An arginine, rising from a helix beside a stretch of largely nonpolar surface, was the most distinctive residue of the binding site on this target, a DUF4939 domain-containing protein from Laurasiatheria. The binder was a three-helix minibinder of 71 residues. Structures and effects on binding all came from computed models of the interface, and none was measured.

Target sequence: MRGQVEGYIVKTLVRIERSRPIPFPETFDGDTDRLPEFIVQTGAYMLVDETLFSSDALKVTFLITRLTGPALQWVIPYIRKGSPLLNDYRGFLAEMKRVFGWVEDEDF

Starting design: NAFDEIKKFLDENDDEYSDEAKDRFDDIETIMKLLIDYAKKNGYSDKEIKAIKEFFELLILQFAKAVLESQ

A model of the two together, with the target as the first chain:
Amino acid sequence: MRGQVEGYIVKTLVRIERSRPIPFPETFDGDTDRLPEFIVQTGAYMLVDETLFSSDALKVTFLITRLTGPALQWVIPYIRKGSPLLNDYRGFLAEMKRVFGWVEDEDF
Amino acid sequence: NAFDEIKKFLDENDDEYSDEAKDRFDDIETIMKLLIDYAKKNGYSDKEIKAIKEFFELLILQFAKAVLESQ
């Protein structure tokens, strides 16, 4: 029983991964230290697969699918209220930076 | 579909996997339904709605893989 579903999951993921130009971005759970990497990884993925990410709505939806834990819980109220940020990729990123404490390095 | 297969898996292995894993599955499913509802109300195209569904199917497959690897 476990082996049957595990086989389905692995087989399906392998099929999907073979069709992608780069690896699927890692998820983000709200760890502030990981937010810069998350933004870079998801942005790079969207740049490589531009035909899929033709609208801000699809970009924001993709970001939401990459959220877990506290970050996933944080976004739920925005979705329930139908926030305009759901169709505003730059605004959604700005809100994530504000909420999860992104600070630009002053010394680079 | 992937949601049906993974829900069946979690239900059939109820004693082996945490209530947290089941709660996370329910959260992901709920969020997908809310985003699809938002998309329909805001005039998203059928192609965009299909893409949303496909993103969430990939997400739930990755979630299930992480659950399996936690063993």

That arginine was the target's R66. In the starting model it took a hydrogen bond from binder Q62 on helix 3, which ran across target I9, L13, F24, F53, F62 and T65. Binder helix 2 lay against target I64, L72, I79 and L86, and helix 1 met target R2, V5 and Y8. Each round applied swaps to the best design so far, called the template.

Round 1 made the swap Y38F in helix 2, which had a neutral predicted influence on binding. The tyrosine had rested on target G82 and L86, and the phenylalanine rested on L86 and N87. Elsewhere, binder Y44 and I52 picked up contacts, while binder E16 lost its salt bridge to target R2. The hydroxyl appeared dispensable, but the template kept Y38.

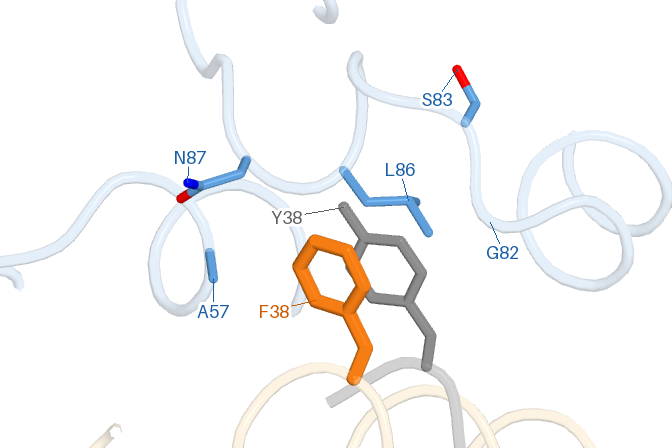
Y38F near target G82, L86 and N87, with the old side chain gray, the new one orange and target residues blue. Only one of the repeated predictions is pictured each time, with dashes for its possible hydrogen bonds; the description keeps to bonds found in a majority of the models.

In round 2, with E16D, the binder likely ranked alongside the template. The helix 1 glutamate had formed a salt bridge with target R2, whereas the shorter aspartate held no lasting contact. Binder L58 and Q62 also lost some packing. The bridge seemed to contribute little, as is common for exposed ion pairs, and the swap was not kept.

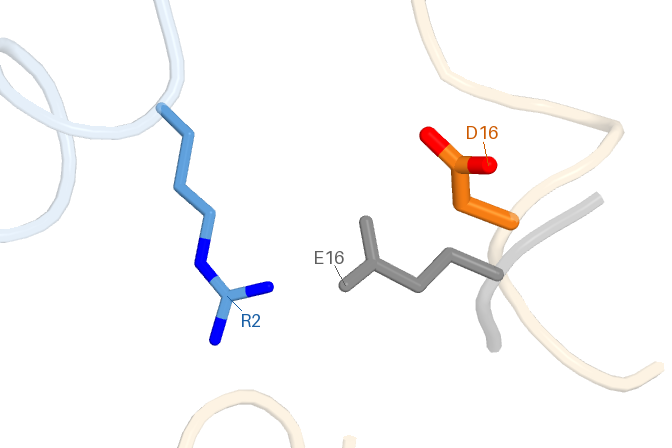
E16D and target R2.

The modeled complex in round 3 suggested that L35Q with F55I loosened binding. Binder L35, on helix 2, had nestled against target I64, I79 and L86, and binder F55, on helix 3, against target L52, F53 and F62. The variant could not be placed reliably, so its contacts were unknown. A polar amide would suit the first patch poorly, but neither swap could be blamed alone. Both were dropped.

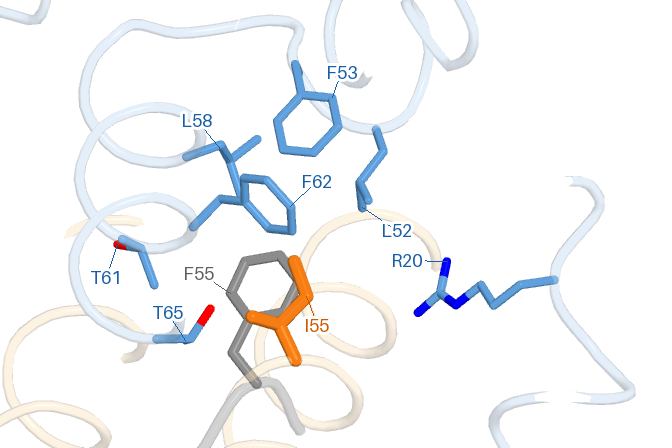
F55I among target L52, F53, F62 and T65.

Round 4 introduced A2I and Y38S, and the binder was expected to bind less readily. Binder A2 had only grazed target Y8, while Y38 had covered target G82 and L86. No trustworthy arrangement emerged. Since phenylalanine had been tolerated at 38, losing the ring was a plausible cause, though A2I may have contributed. The template stood.

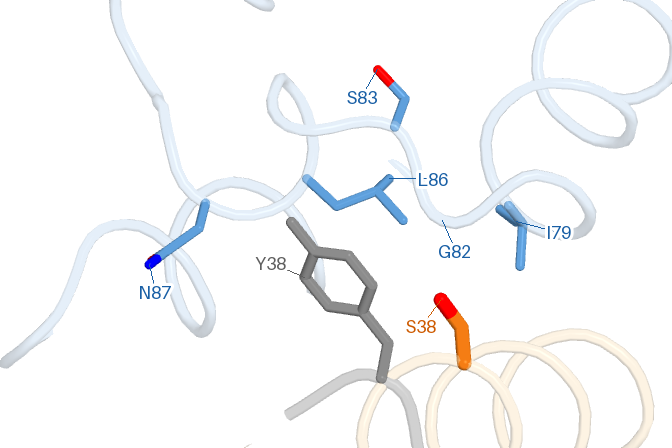
Y38S near target G82, S83 and L86.

Round 5 entered L58K with Q71D, and the computed verdict was destabilizing for binding. Binder L58 had lain against target I16 and F24, and the terminal Q71 had just brushed target R2. The variant's position was uncertain. A charge on that nonpolar patch seemed the likelier problem, although the swaps were not separated, and neither was retained.

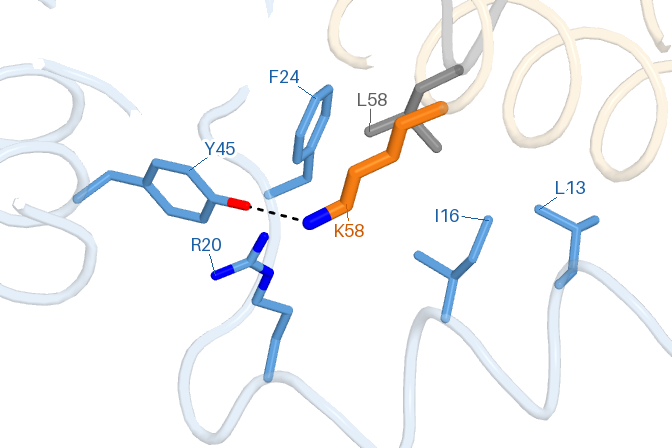
L58K beside target I16, R20 and F24.

According to the prediction in round 6, the I28W and F55V variant bound worse than the template. Binder I28, on helix 2, had made no consistent target contact, while F55 had sat against target L52, F53 and F62. Without a dependable model, it stayed unclear whether the bulky tryptophan, the small valine or both were responsible. The pair was discarded.

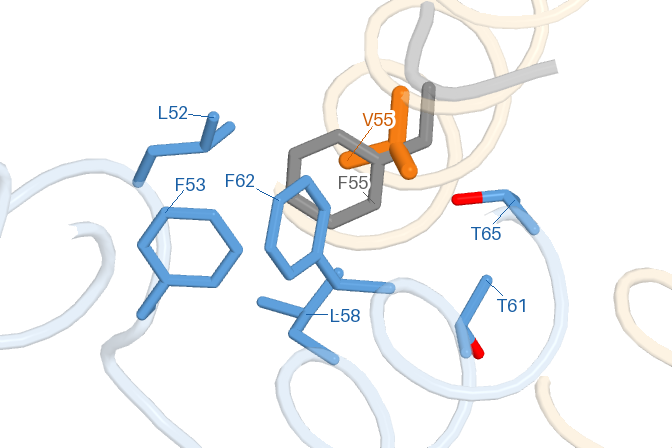
F55V among target L52, F53 and F62.

In round 7, Y17L in the loop after helix 1 was predicted to have no appreciable effect on binding. The tyrosine had skimmed target R2, and the leucine made no stable contact. Binder F9 also slipped off R2. This edge of the interface again seemed to matter little, and Y17 stayed.

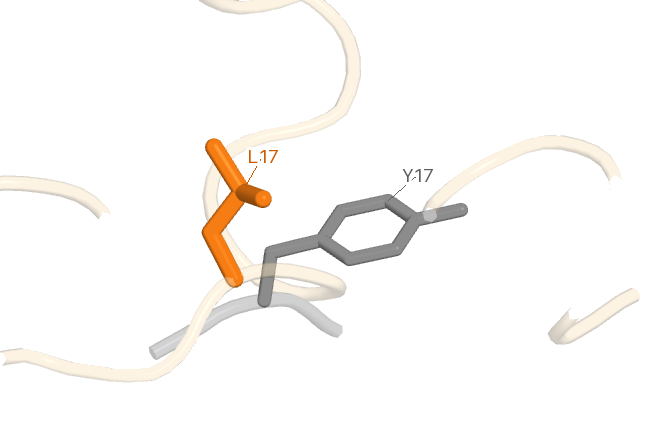
Y17L, with the old binder laid onto the new pose and no target residue close enough to be drawn.

With L35T in round 8, the binder likely ranked below the template. The leucine's contacts with target I64, I79 and L86 gave way to a complex too uncertain to read. Because this swap came alone, it showed that position 35 was sensitive. Threonine is shorter, more polar and less suited to a helix, so it probably served that nonpolar patch poorly. The leucine was kept.

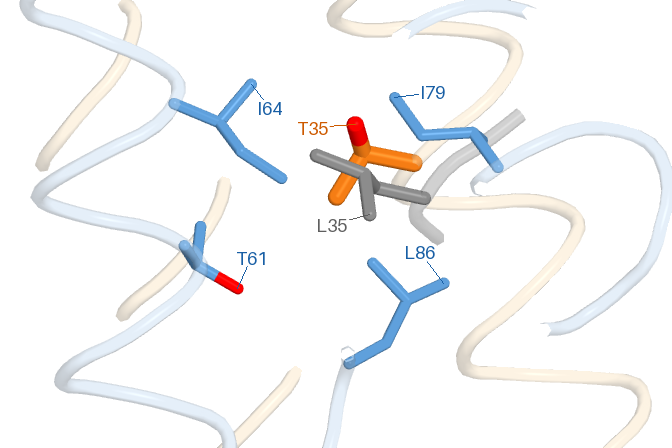
L35T facing target I64, I79 and L86.

The round 9 model suggested that L34D with L59E tightened binding. On helix 3, binder L59 had leaned on target T65, and the glutamate formed a salt bridge with target R66. On helix 2, binder L34 had lain against target I79 and R80, which the aspartate touched only lightly. The bridge from binder E16 to target R2 was lost. Both swaps put an acid near an arginine, and the new bridge offered the clearest explanation, though the credit could not be divided. This variant became the template.

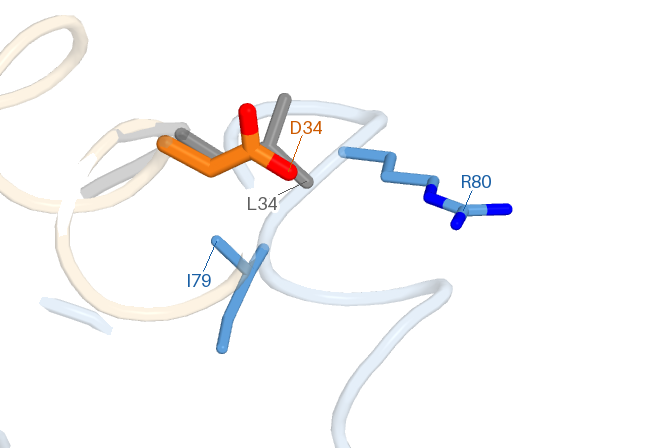
L34D beside target I79 and R80.

Round 10 introduced L35F, and the binder was expected to bind far less readily. Leucine had fitted against target I64, I79 and L86, but with phenylalanine no convincing complex formed. Nonpolar character alone was apparently not enough, and the larger ring may have lacked room in this template. The swap was rejected.

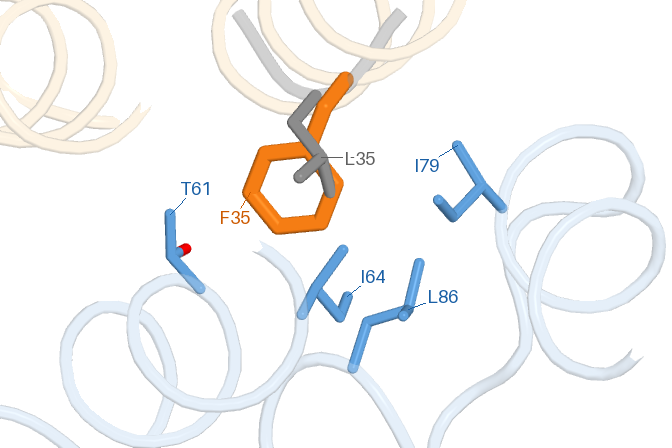
L35F facing target T61, I64, I79 and L86.

Round 11 entered E5K in helix 1, with a computed verdict of stabilizing for binding. Glutamate and lysine both lay along target Y8, so the contacts did not explain the gain. Lysine can interact favorably with an aromatic face, and the reversal also made an acid-rich binder less negative, but either reason was conjecture. K5 joined the template.

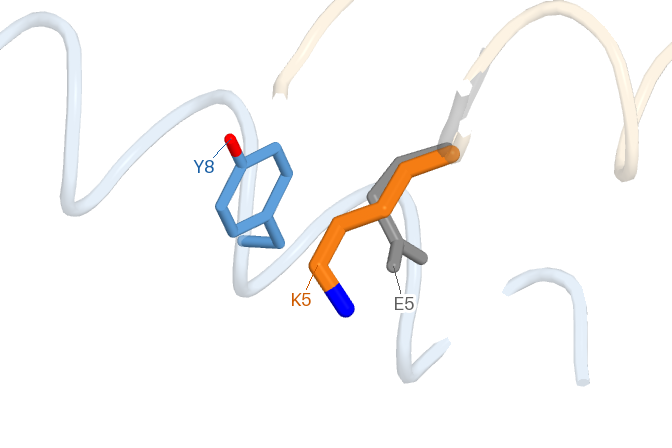
E5K against target Y8.

By the prediction in round 12, the L35I and E59L variant bound far worse than the template. It replaced the leucine facing target I64, I79 and L86 with a beta-branched isomer, and removed the glutamate that touched target T65 and paired with R66. No reliable placement was found. Altered shape and lost charge pairing could each have hurt, and neither swap was carried forward.

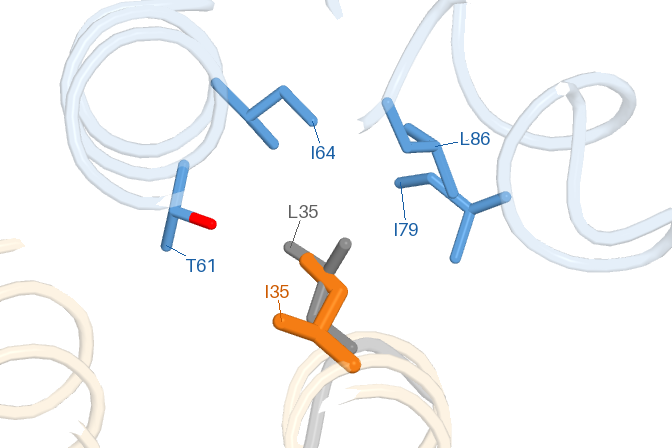
L35I facing target I64, I79 and L86.

In round 13, F55I with Q62F in helix 3 was predicted to favor binding by a large margin. Binder I55 kept the phenylalanine's contacts with target L52, F53 and F62 and added target L58 and T61. At binder position 62, the hydrogen bond to target R66 gave way to a ring lying against target L13, E17 and F24.

Helix 2 adjusted as well. Binder R24 hydrogen-bonded to the backbone of target T65, despite coming close to the like-charged R66, and binder D27 met target L72. Binder L35 lost touch with target L86, and binder Y44 lost a hydrogen bond to target N87. Broader packing along helix 3 probably drove the gain, but neither swap was isolated. Both entered the template, so F55I, part of a losing pair in round 3, was evidently acceptable in different company.

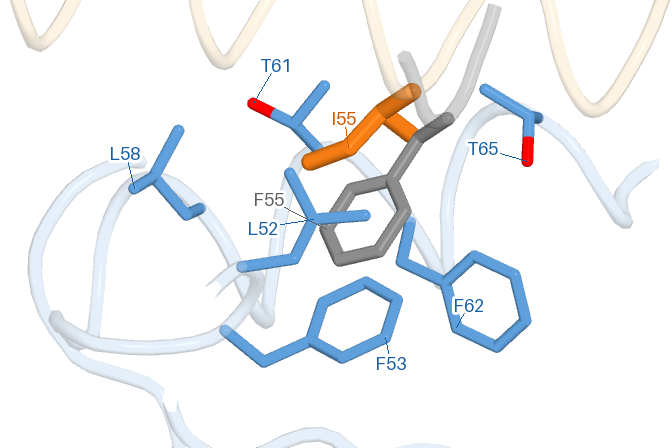
F55I among target L52, F53, L58, T61 and F62.

With A51N and L68M in round 14, the binder likely ranked level with the template. Binder A51 had touched target L58. The asparagine kept that contact, reached target L52 and hydrogen-bonded to the backbone of target T51 and L52. Methionine lay on target E6 and I9 as leucine had, and binder F9 gained contact with E6. The added contacts brought no net benefit, and the template was unchanged.

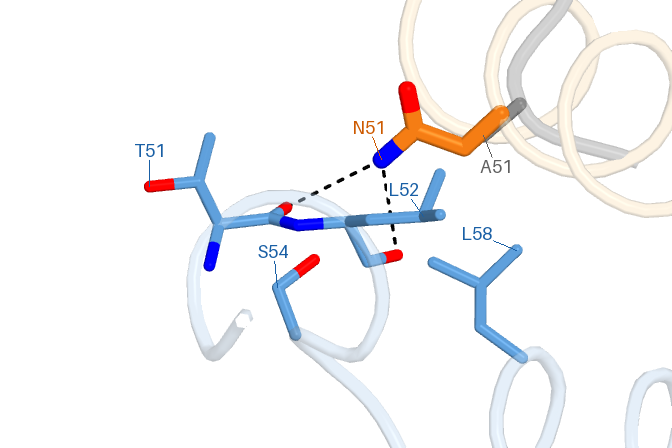
A51N near target T51, L52 and L58.

The modeled complex in round 15 suggested that L35F with L68M did not change binding. Leucine 35 of the binder had touched target I64 and I79, and the ring also reached target T61 and L86. Binder M68 again kept the contacts with target E6 and I9. The contrast with round 10 was sharp. The template had since acquired K5, I55 and F62, and the smaller residue at 55 may have freed room near target T61, though a role for L68M was not excluded. Neither swap was adopted.

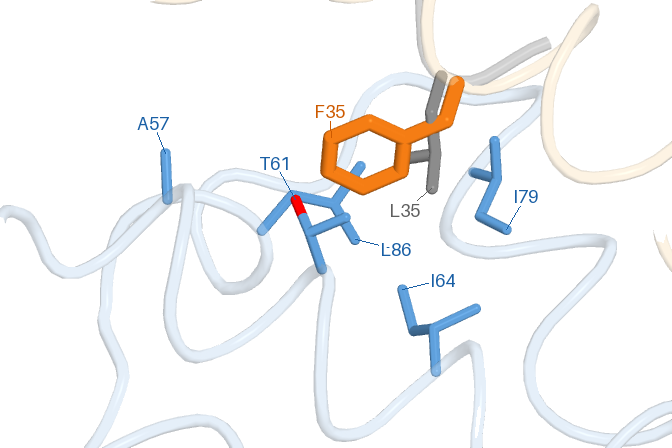
L35F against target T61, I64, I79 and L86.

Round 16 introduced I52V and F62H, and the binder was expected to bind as before. Binder I52 had rested on target T61, while valine only skimmed target L58 and T61. Histidine at binder position 62 met the same target residues as phenylalanine, namely L13, E17 and F24. This suggested that a flat ring served there even when more polar. The template kept I52 and F62.

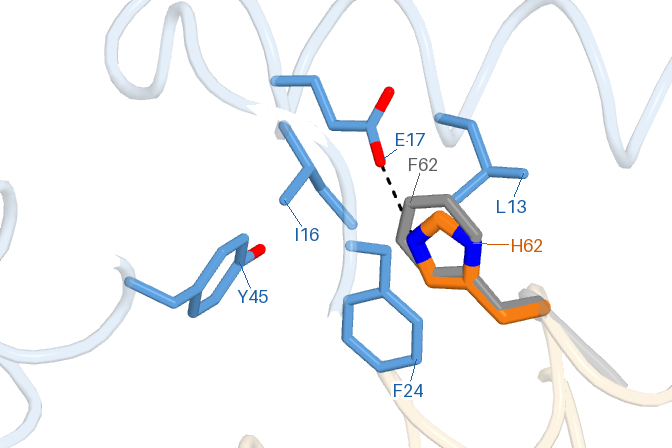
F62H against target L13, E17 and F24.

Round 17 entered A51N alone, with a computed verdict of neutral for binding. Where alanine had touched only target L58, asparagine again added packing on target L52 and hydrogen bonds to the backbone of T51 and L52. Those bonds may merely have replaced bonds to water. The result also implied that round 14 had not hidden two opposing effects. The alanine stayed.

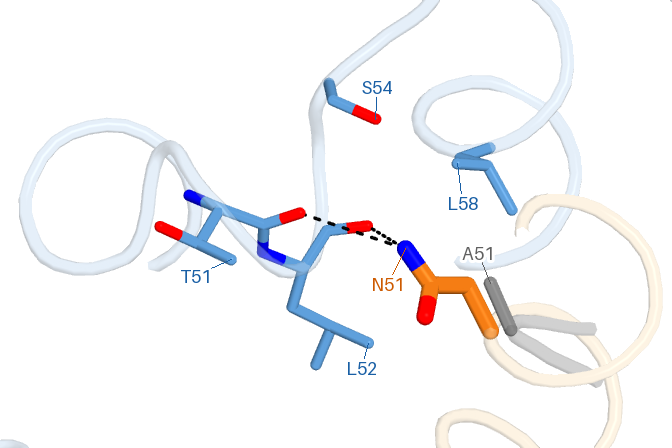
A51N beside target T51, L52, S54 and L58.

According to the prediction in round 18, the E12L variant bound no differently from the template. Both side chains at this helix 1 position lay against target M1. A chain terminus is often mobile and exposed, which may explain why a nonpolar partner gained nothing. The swap was not kept.

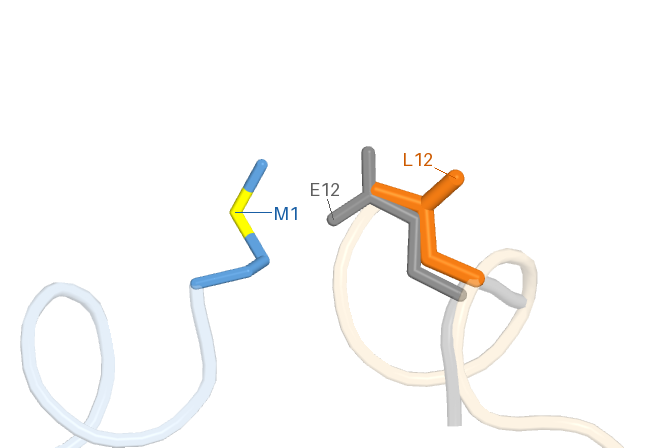
E12L against target M1.

The best design overall was the template from round 13, which carried E5K, L34D, F55I, L59E and Q62F. It was predicted to bind far better than the starting design, with a confidently modeled interface. In that model, binder D34 formed a salt bridge with target R80, binder K65 formed one with target E17, and binder E16 was again paired with target R2.

Final design: NAFDKIKKFLDENDDEYSDEAKDRFDDIETIMKDLIDYAKKNGYSDKEIKAIKEIFELEILFFAKAVLESQ

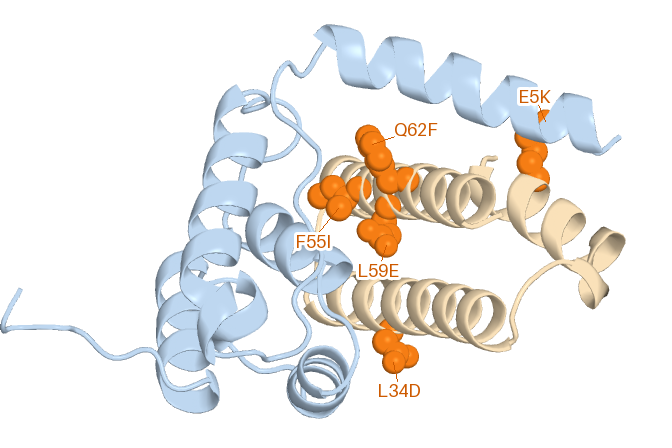
The whole final complex, with the target pale blue, the binder pale orange and side chains that differ from the start shown as orange spheres.

Taken together, the predictions favored a binder whose helix 3 laid nonpolar side chains across the target. That meant isoleucine at binder position 55 against target L52, F53 and F62, paired with a ring at 62 against target L13, E17 and F24, and leucine at 58 against target I16 and F24. On helix 2, they favored leucine at 35 against target I64 and I79, and an aromatic residue at 38 over target L86. Around this core, they favored acids at 59 and 34, introduced together and facing target R66 and R80, and lysine at 5 beside target Y8.

The predictions argued against small or polar residues at binder position 35, and phenylalanine was tolerated there in only one background. Isoleucine at 35, serine at 38, valine at 55, lysine at 58 and a return to leucine at 59 were also best avoided, with the caution that each lost alongside another swap. The substitutions tried at binder positions 12, 16, 17, 51, 52 and 68 made little predicted difference, even when they added hydrogen bonds. What the models favored for this target was a well-fitted nonpolar core, with acids placed to meet the arginines at its edge.